# Fitting a minibinder to an exposed strand on a YopX domain

An exposed strand edge poses a mixed chemical problem: a binder has to satisfy backbone hydrogen bonds while accommodating the side chains around them. On the YopX protein domain-containing protein from Ligilactobacillus ruminis, those side chains include aromatic and aliphatic groups, bordered by both acidic and basic residues.

Target sequence: MTKWRIYLDDPLMIHDDRSGYDDEADFLYLYSNDQKDFENAAFIPFDEIKPVSGHTIECKGYVNAKRIGYVQEMEDE

Starting minibinder, 89 residues: SNELSPGARVRKLDMYFNADRDTYDFEVEDDDGAIVIIRVSARLFNALADYITYIYFDDDGNLVLQLRDDDGDIYWIHIDADGRIVRIN

Predicted structure:
């Protein structure tokens, strides 16, 4: 399974109604073996959020491609 | 009825355009295996698309669209399983 890191041009605000938690997303992660999942898509799926201050959160969603600066393939480990 | 369990984690989320209904469909599977499709009018979604920053689910199982306007103000639109806007904050 290939892991992709999605760098954001603008911080996304994370708001969790359940916890009342507010933070900014530093970057997102997507797990996909198929680059078609995000190639030329207006909205890009993600599986995890890395907030600026805190641990990575498992949270699935879509991000507007216009808010993405750069997508990086992470090395296998 | 098609509804997610309150507080259930989303196991799978697929977004696709439904040409027959003129909607964007958000197909959600939770950890319990429940499957729900939330449909958003394509007219509404496309009108907001440049402002939508990200899309996820809240604690009540509603679809949430986070928007950032030209002034940088952030809004959240919550849409239930029937496609109705139930909250804006």

All structures and binding outcomes here were predicted by computer rather than measured. In the starting model, binder strand 4 paired with the target's backbone at Tyr62 and Asn64, while binder strand 1 and helix 1 lay against the target's Phe43. Each mutant was made from the best design so far, and all edits refer to the binder.

## 1. V10Q

V10Q was predicted to weaken binding and was not kept. Valine and glutamine at this loop position both only grazed the target's Lys60, so the local contacts did not explain the result. The pose shifted, however, and binder Arg87 lost its salt bridge to target Asp17, which may have contributed.

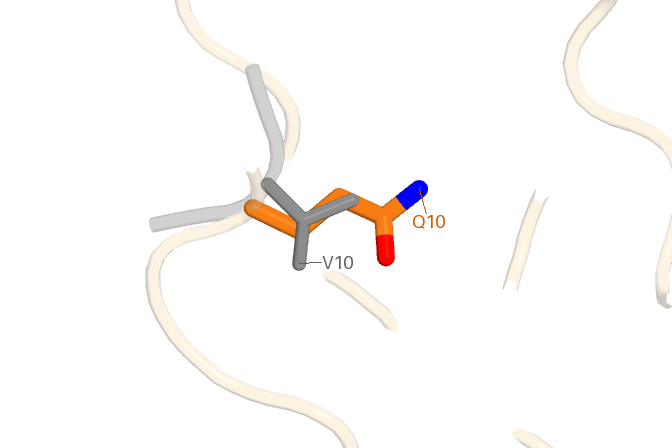
V10Q, with the old side chain gray and the new one orange; target residues, blue in close-ups, are too distant to appear here. Dashes in these pictures mark polar contacts in a single prediction; some don't hold up in repeat predictions, and the text doesn't count them.

## 2. A49L

A49L, in helix 1, left predicted binding about the same, and the starting design stayed. Alanine had made a backbone hydrogen bond to target Asn64, whereas leucine rested against target Phe43. Binder Tyr54 also lost its hydrogen bond to target Met13, so added nonpolar contact may have been offset by polar losses.

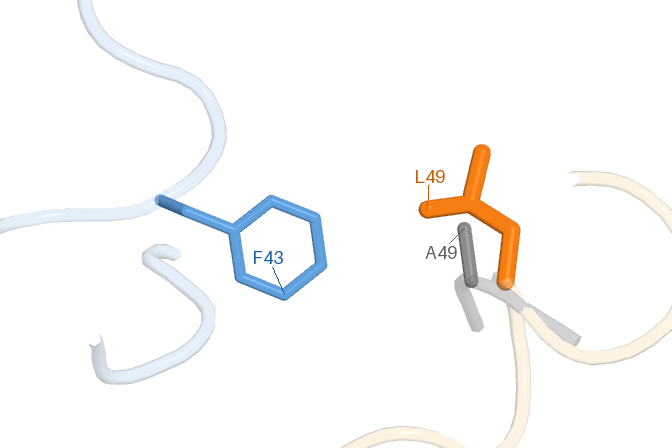
A49L beside the target's Phe43.

## 3. L13Q, D14S, F45K and I55T

Together, L13Q, D14S, F45K and I55T were predicted to weaken binding and were dropped. On binder strand 1, Gln13 kept leucine's contacts and added hydrogen bonds to the target backbone at Phe46 and Gly61, while position 14 remained peripheral. Binder Lys45 scarcely reached target Phe43, and binder Thr55 kept the strand pairing but lost isoleucine's packing against target Phe43 and Tyr62. Polar replacements probably suited this aromatic patch poorly, though no edit was isolated.

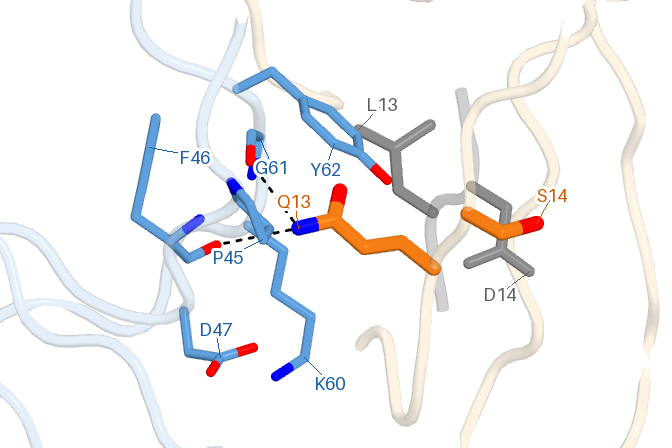
L13Q and D14S, with target residues including Phe46, Lys60, Gly61 and Tyr62.

## 4. F45D

Predicted binding weakened with F45D, which was discarded. The phenylalanine on helix 1 had lain against target Phe43, while aspartate found no stable partner. Binder Ile55 also lost its packing against target Tyr62, and binder Arg9 its salt bridge to target Glu58. As with the earlier lysine, a charged group may have been unwelcome beside this nonpolar cluster.

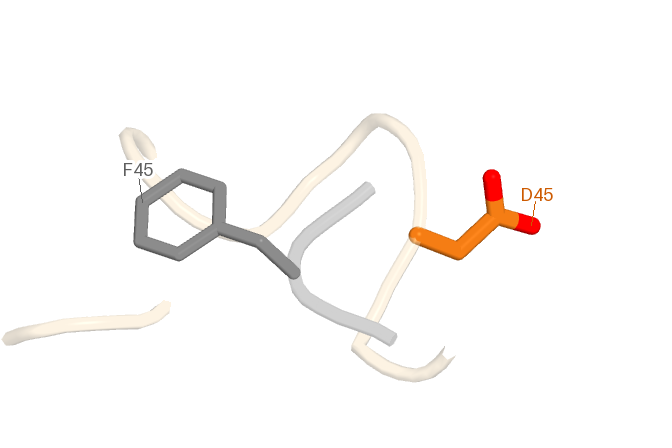
F45D, with the old binder laid onto the new pose and no target residue near enough to draw.

## 5. Y54F

Y54F was predicted to strengthen binding, and this mutant became the best design so far. On strand 4, tyrosine had contacted the target's Leu12, Met13, Phe46 and Val63 and hydrogen-bonded to the Met13 backbone. Phenylalanine settled against target Leu12, Phe46 and Ile49. Burying a hydroxyl costs its interactions with water, and in this background the hydrogen bond may not have repaid that cost.

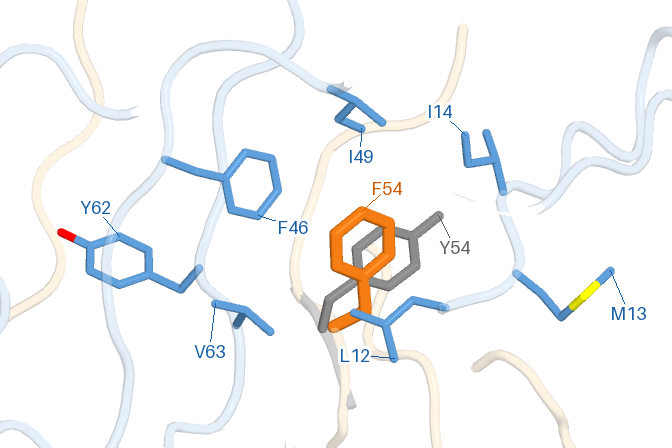
Y54F among target residues including Leu12, Met13, Phe46, Ile49 and Val63.

## 6. V10M, D50E, Q66N and H78F

The mutant combining V10M, D50E, Q66N and H78F was predicted to bind more weakly than the Y54F design and was set aside. Binder Met10 and Asn66 preserved the contacts with target Lys60 and Met13, respectively, and Phe78 gave up only a faint contact with target Asp17. The clearest loss was on helix 1, where Asp50 had formed a salt bridge with target Lys66 and the longer glutamate did not. That was a plausible cause, although the edits were not separated.

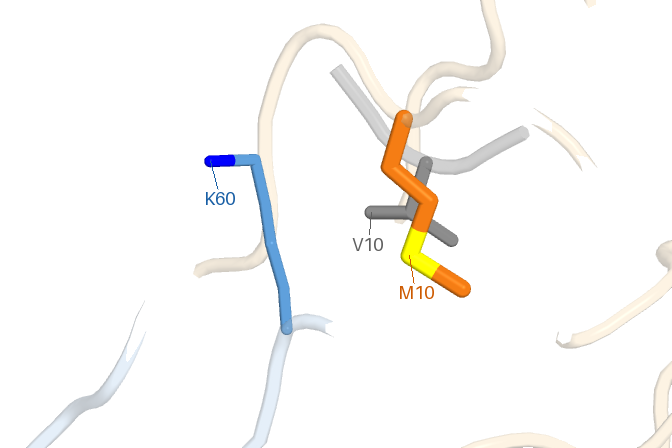
V10M next to the target's Lys60.

## 7. W76R

W76R made little difference to predicted binding and was not adopted here. Like tryptophan, arginine on strand 6 lay against target His15, and it added a salt bridge to target Asp22. Meanwhile, the bridge between binder Arg87 and target Asp17 disappeared, so one ion pair may simply have been traded for another.

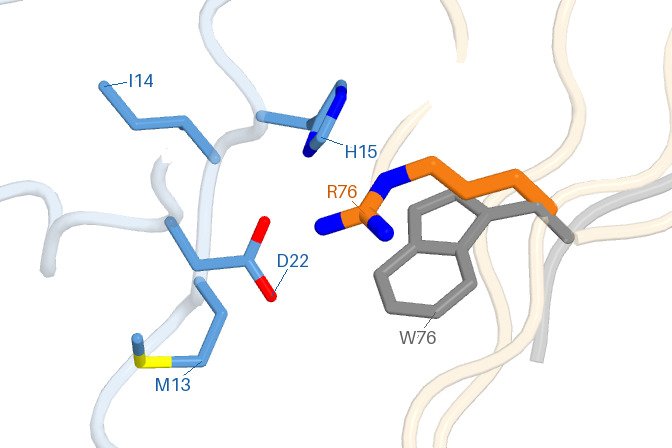
W76R with the target's Met13, Ile14, His15 and Asp22.

## 8. L13F, D14A, I55W and N89M

L13F, D14A, I55W and N89M were predicted to weaken binding greatly, leaving the Y54F design in place. Binder Phe13 and Trp55 kept their predecessors' partners, and Ala14 stayed marginal. However, binder Met15 lost both its packing and its backbone hydrogen bond with target Tyr62, suggesting that the larger rings crowded it out. Binder Met89 also lacked asparagine's hydrogen bond to target Asp17, and binder Arg9 parted from target Glu58, so the damage could have had several sources.

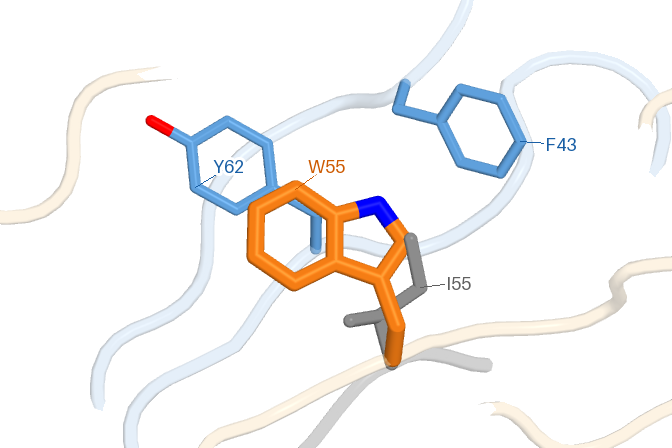
I55W beside the target's Phe43 and Tyr62.

## 9. D14I, F54Y, R68E and W76R

Predicted binding strengthened with D14I, F54Y, R68E and W76R, and the whole set was carried forward, undoing Y54F. On binder strand 5, Arg68 had paired with target Asp10 but sat near the like charge of target Arg67. Glutamate formed a salt bridge with that arginine instead. Binder Arg76 again reached target Asp22, while binder Ile14 only brushed target Tyr62.

The restored Tyr54 contacted the target's Ile14, Phe46 and Val63, now hydrogen-bonding to the backbone of target His15. Better charge matching was a reasonable explanation for the gain, perhaps helped by this different seat for the hydroxyl, but no single edit could take the credit.

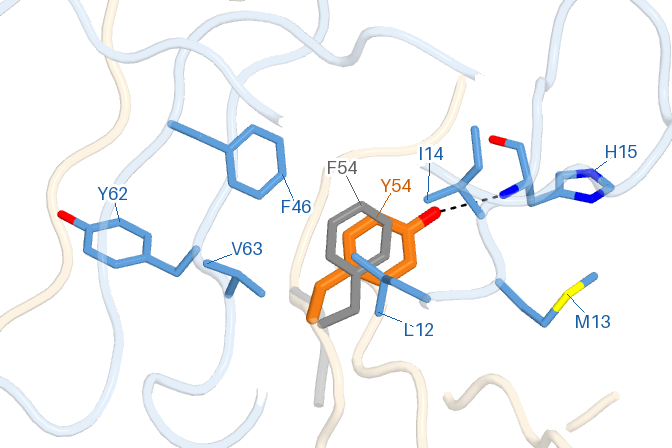
F54Y among target residues including Ile14, His15, Phe46 and Val63.

## 10. I14Q

With I14Q, predicted binding was essentially unchanged, so isoleucine remained. Either side chain made only glancing contact with target Tyr62. The tolerance of both polar and nonpolar residues suggested that this strand 1 position contributed little directly.

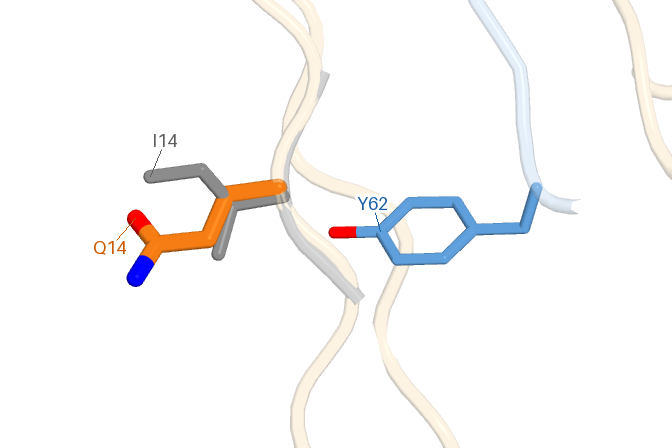
I14Q near the target's Tyr62.

## 11. I55L, F57R, D58Y and E68D

The combination of I55L, F57R, D58Y and E68D was predicted to weaken binding and was not retained. Binder Leu55 held on to target Tyr62 but lost isoleucine's contact with target Phe43, possibly because it branches at a different carbon. Binder Arg57 hardly reached target Lys60, and Asp68 kept the bridge to target Arg67. Binder Tyr58 leaned on target Asp17, while neighbouring Asp59 lost its backbone hydrogen bond to that residue. Either loss could have mattered.

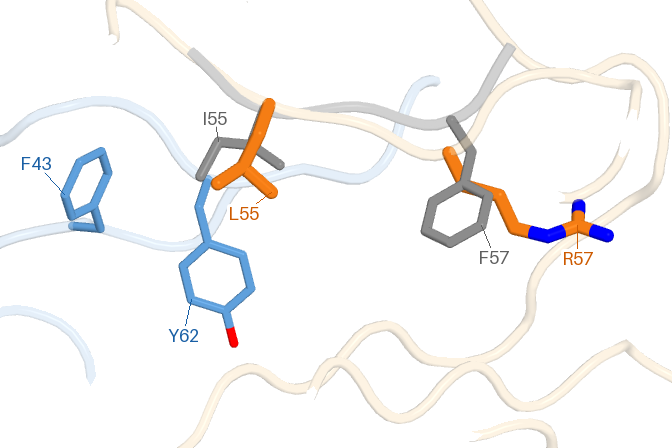
I55L and F57R with the target's Phe43 and Tyr62.

## 12. M15V, A49Q, I55M and D59R

A large weakening of binding was predicted for M15V, A49Q, I55M and D59R, and none was kept. Binder Met15 had spanned target Phe43 and Tyr62, whereas the shorter valine made no lasting contact. Binder Gln49 lost alanine's contact with target Phe43, and binder Leu13 came away from target Lys60 and Gly61. Binder Met55 preserved the existing contacts, and Arg59 replaced a like-charge approach to target Asp17 with a salt bridge. Eroded packing apparently outweighed that new pair, though the individual effects remained unresolved.

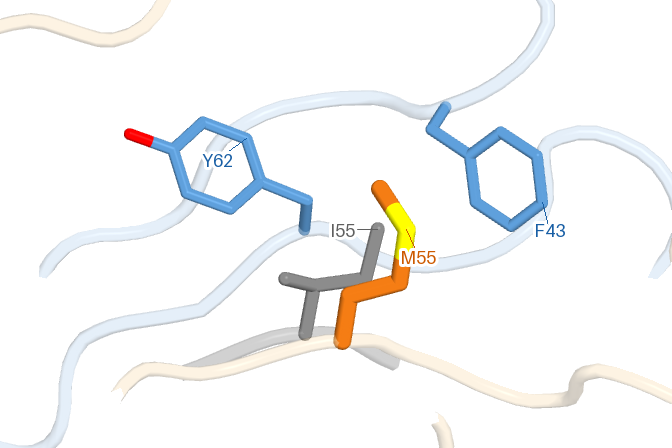
I55M alongside the target's Phe43 and Tyr62.

## 13. F45I

F45I was predicted to leave binding about level, and phenylalanine stayed. Isoleucine lost the contact with target Phe43, and binder Ile55 lost its packing against target Tyr62, although binder Leu13 gained a backbone hydrogen bond there. Both packing losses had also accompanied F45D, so aspartate's penalty more likely reflected its charge or polarity than the missing ring alone.

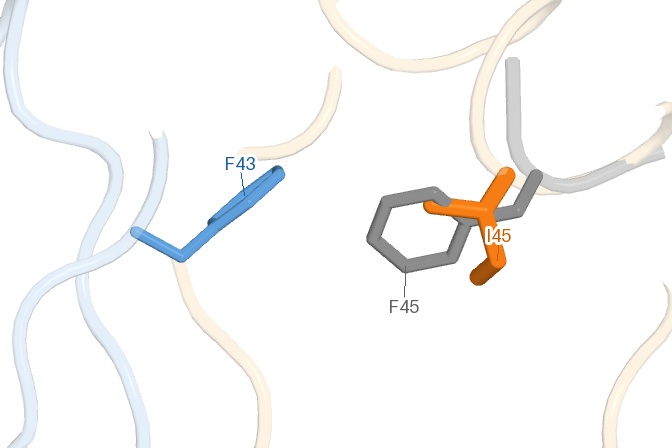
F45I near the target's Phe43.

## 14. V36I

No appreciable change in binding was predicted for V36I, which was not taken forward. Neither residue at this strand 3 position made persistent contact with the target, so the extra carbon presumably had nothing to engage.

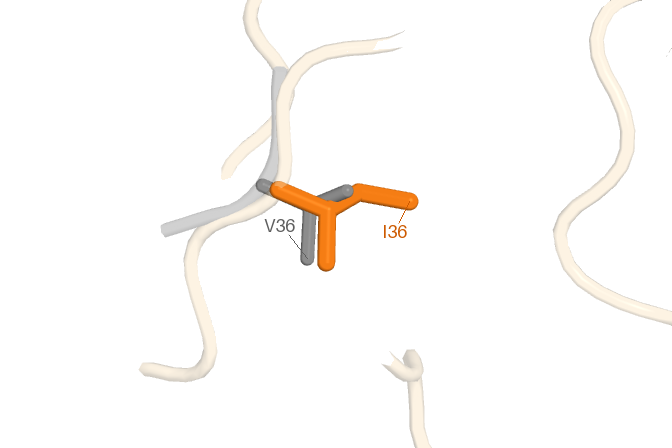
V36I, with no target residue close enough to show.

## 15. F57V

F57V was predicted to strengthen binding and joined the best design so far. Phenylalanine on strand 4 had only skimmed target Asp17, and valine lay just within reach of target Asp17 and Lys60. Binder Leu13 gained a backbone hydrogen bond to target Tyr62, but that bond had also appeared in mutants that did not improve. Valine's preference for strands may have helped; the contacts alone did not explain the gain.

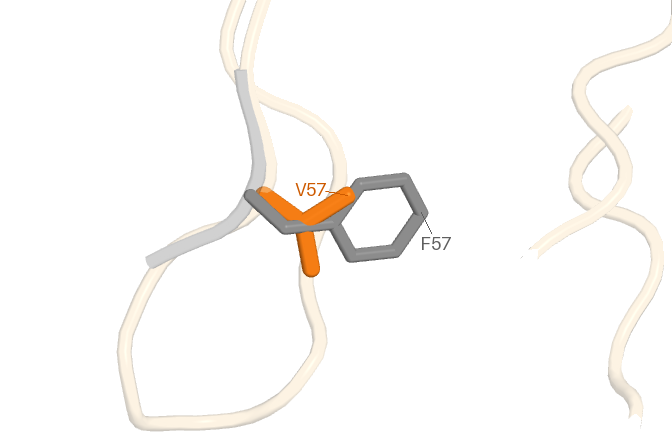
F57V, with no target residue within drawing distance.

## 16. I74L

Predicted binding held about steady with I74L, so isoleucine was retained. Both isomers on strand 6 rested against target Met13, whose flexible side chain could probably accommodate either shape.

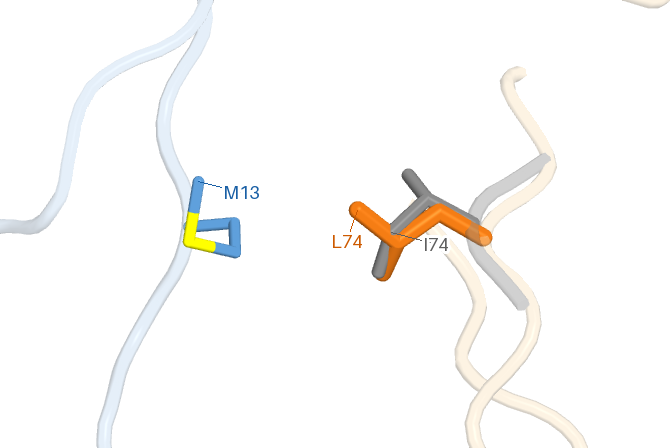
I74L beside the target's Met13.

## The final design and what this target wants

Mutant 15 was the best overall and was predicted to bind far more strongly than the start, with a confidently modelled interface. It carried D14I, F57V, R68E and W76R.

Final sequence: SNELSPGARVRKLIMYFNADRDTYDFEVEDDDGAIVIIRVSARLFNALADYITYIYVDDDGNLVLQLEDDDGDIYRIHIDADGRIVRIN

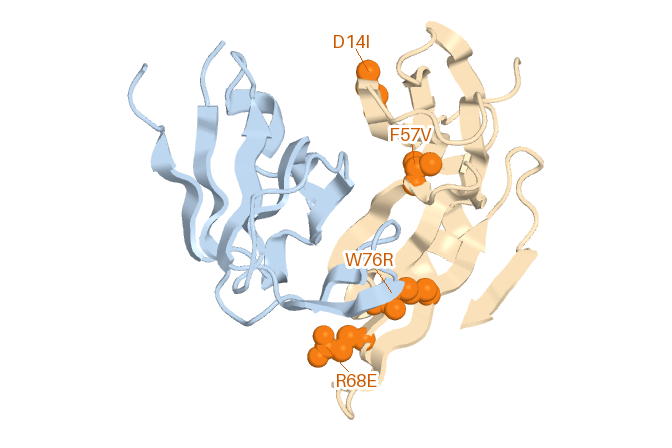
The final complex, with the target pale blue, the binder pale orange and side chains that differ from the start as orange spheres.

The predictions favored backbone pairing of binder Thr53 and Ile55 with target Asn64 and Tyr62, surrounded by nonpolar side chains. Binder Leu13, Met15, Phe45, Ala49, Ile52 and Ile55 covered the patch around target Phe43 and Tyr62. Every mutant that replaced binder Leu13, Met15 or Ile55 fared worse, though always with other edits present. Binder position 54 suited an aromatic ring against target Phe46: phenylalanine was preferred in the starting background, while the final design used tyrosine.

Around this core, the favored design matched charges, pairing binder Arg9, Asp50, Glu68 and Arg76 with target Glu58, Lys66, Arg67 and Asp22, respectively. A new salt bridge did not by itself guarantee a gain. Valine was preferred to phenylalanine at binder position 57, while positions 14, 36 and 74 tolerated the single edits tried.

The predictions argued against charge at binder position 45 and glutamine at 10. More tentatively, because the evidence came from combined edits, they disfavored shortening Met15, lengthening Asp50, and placing polar residues or large rings at binder positions 13 and 55.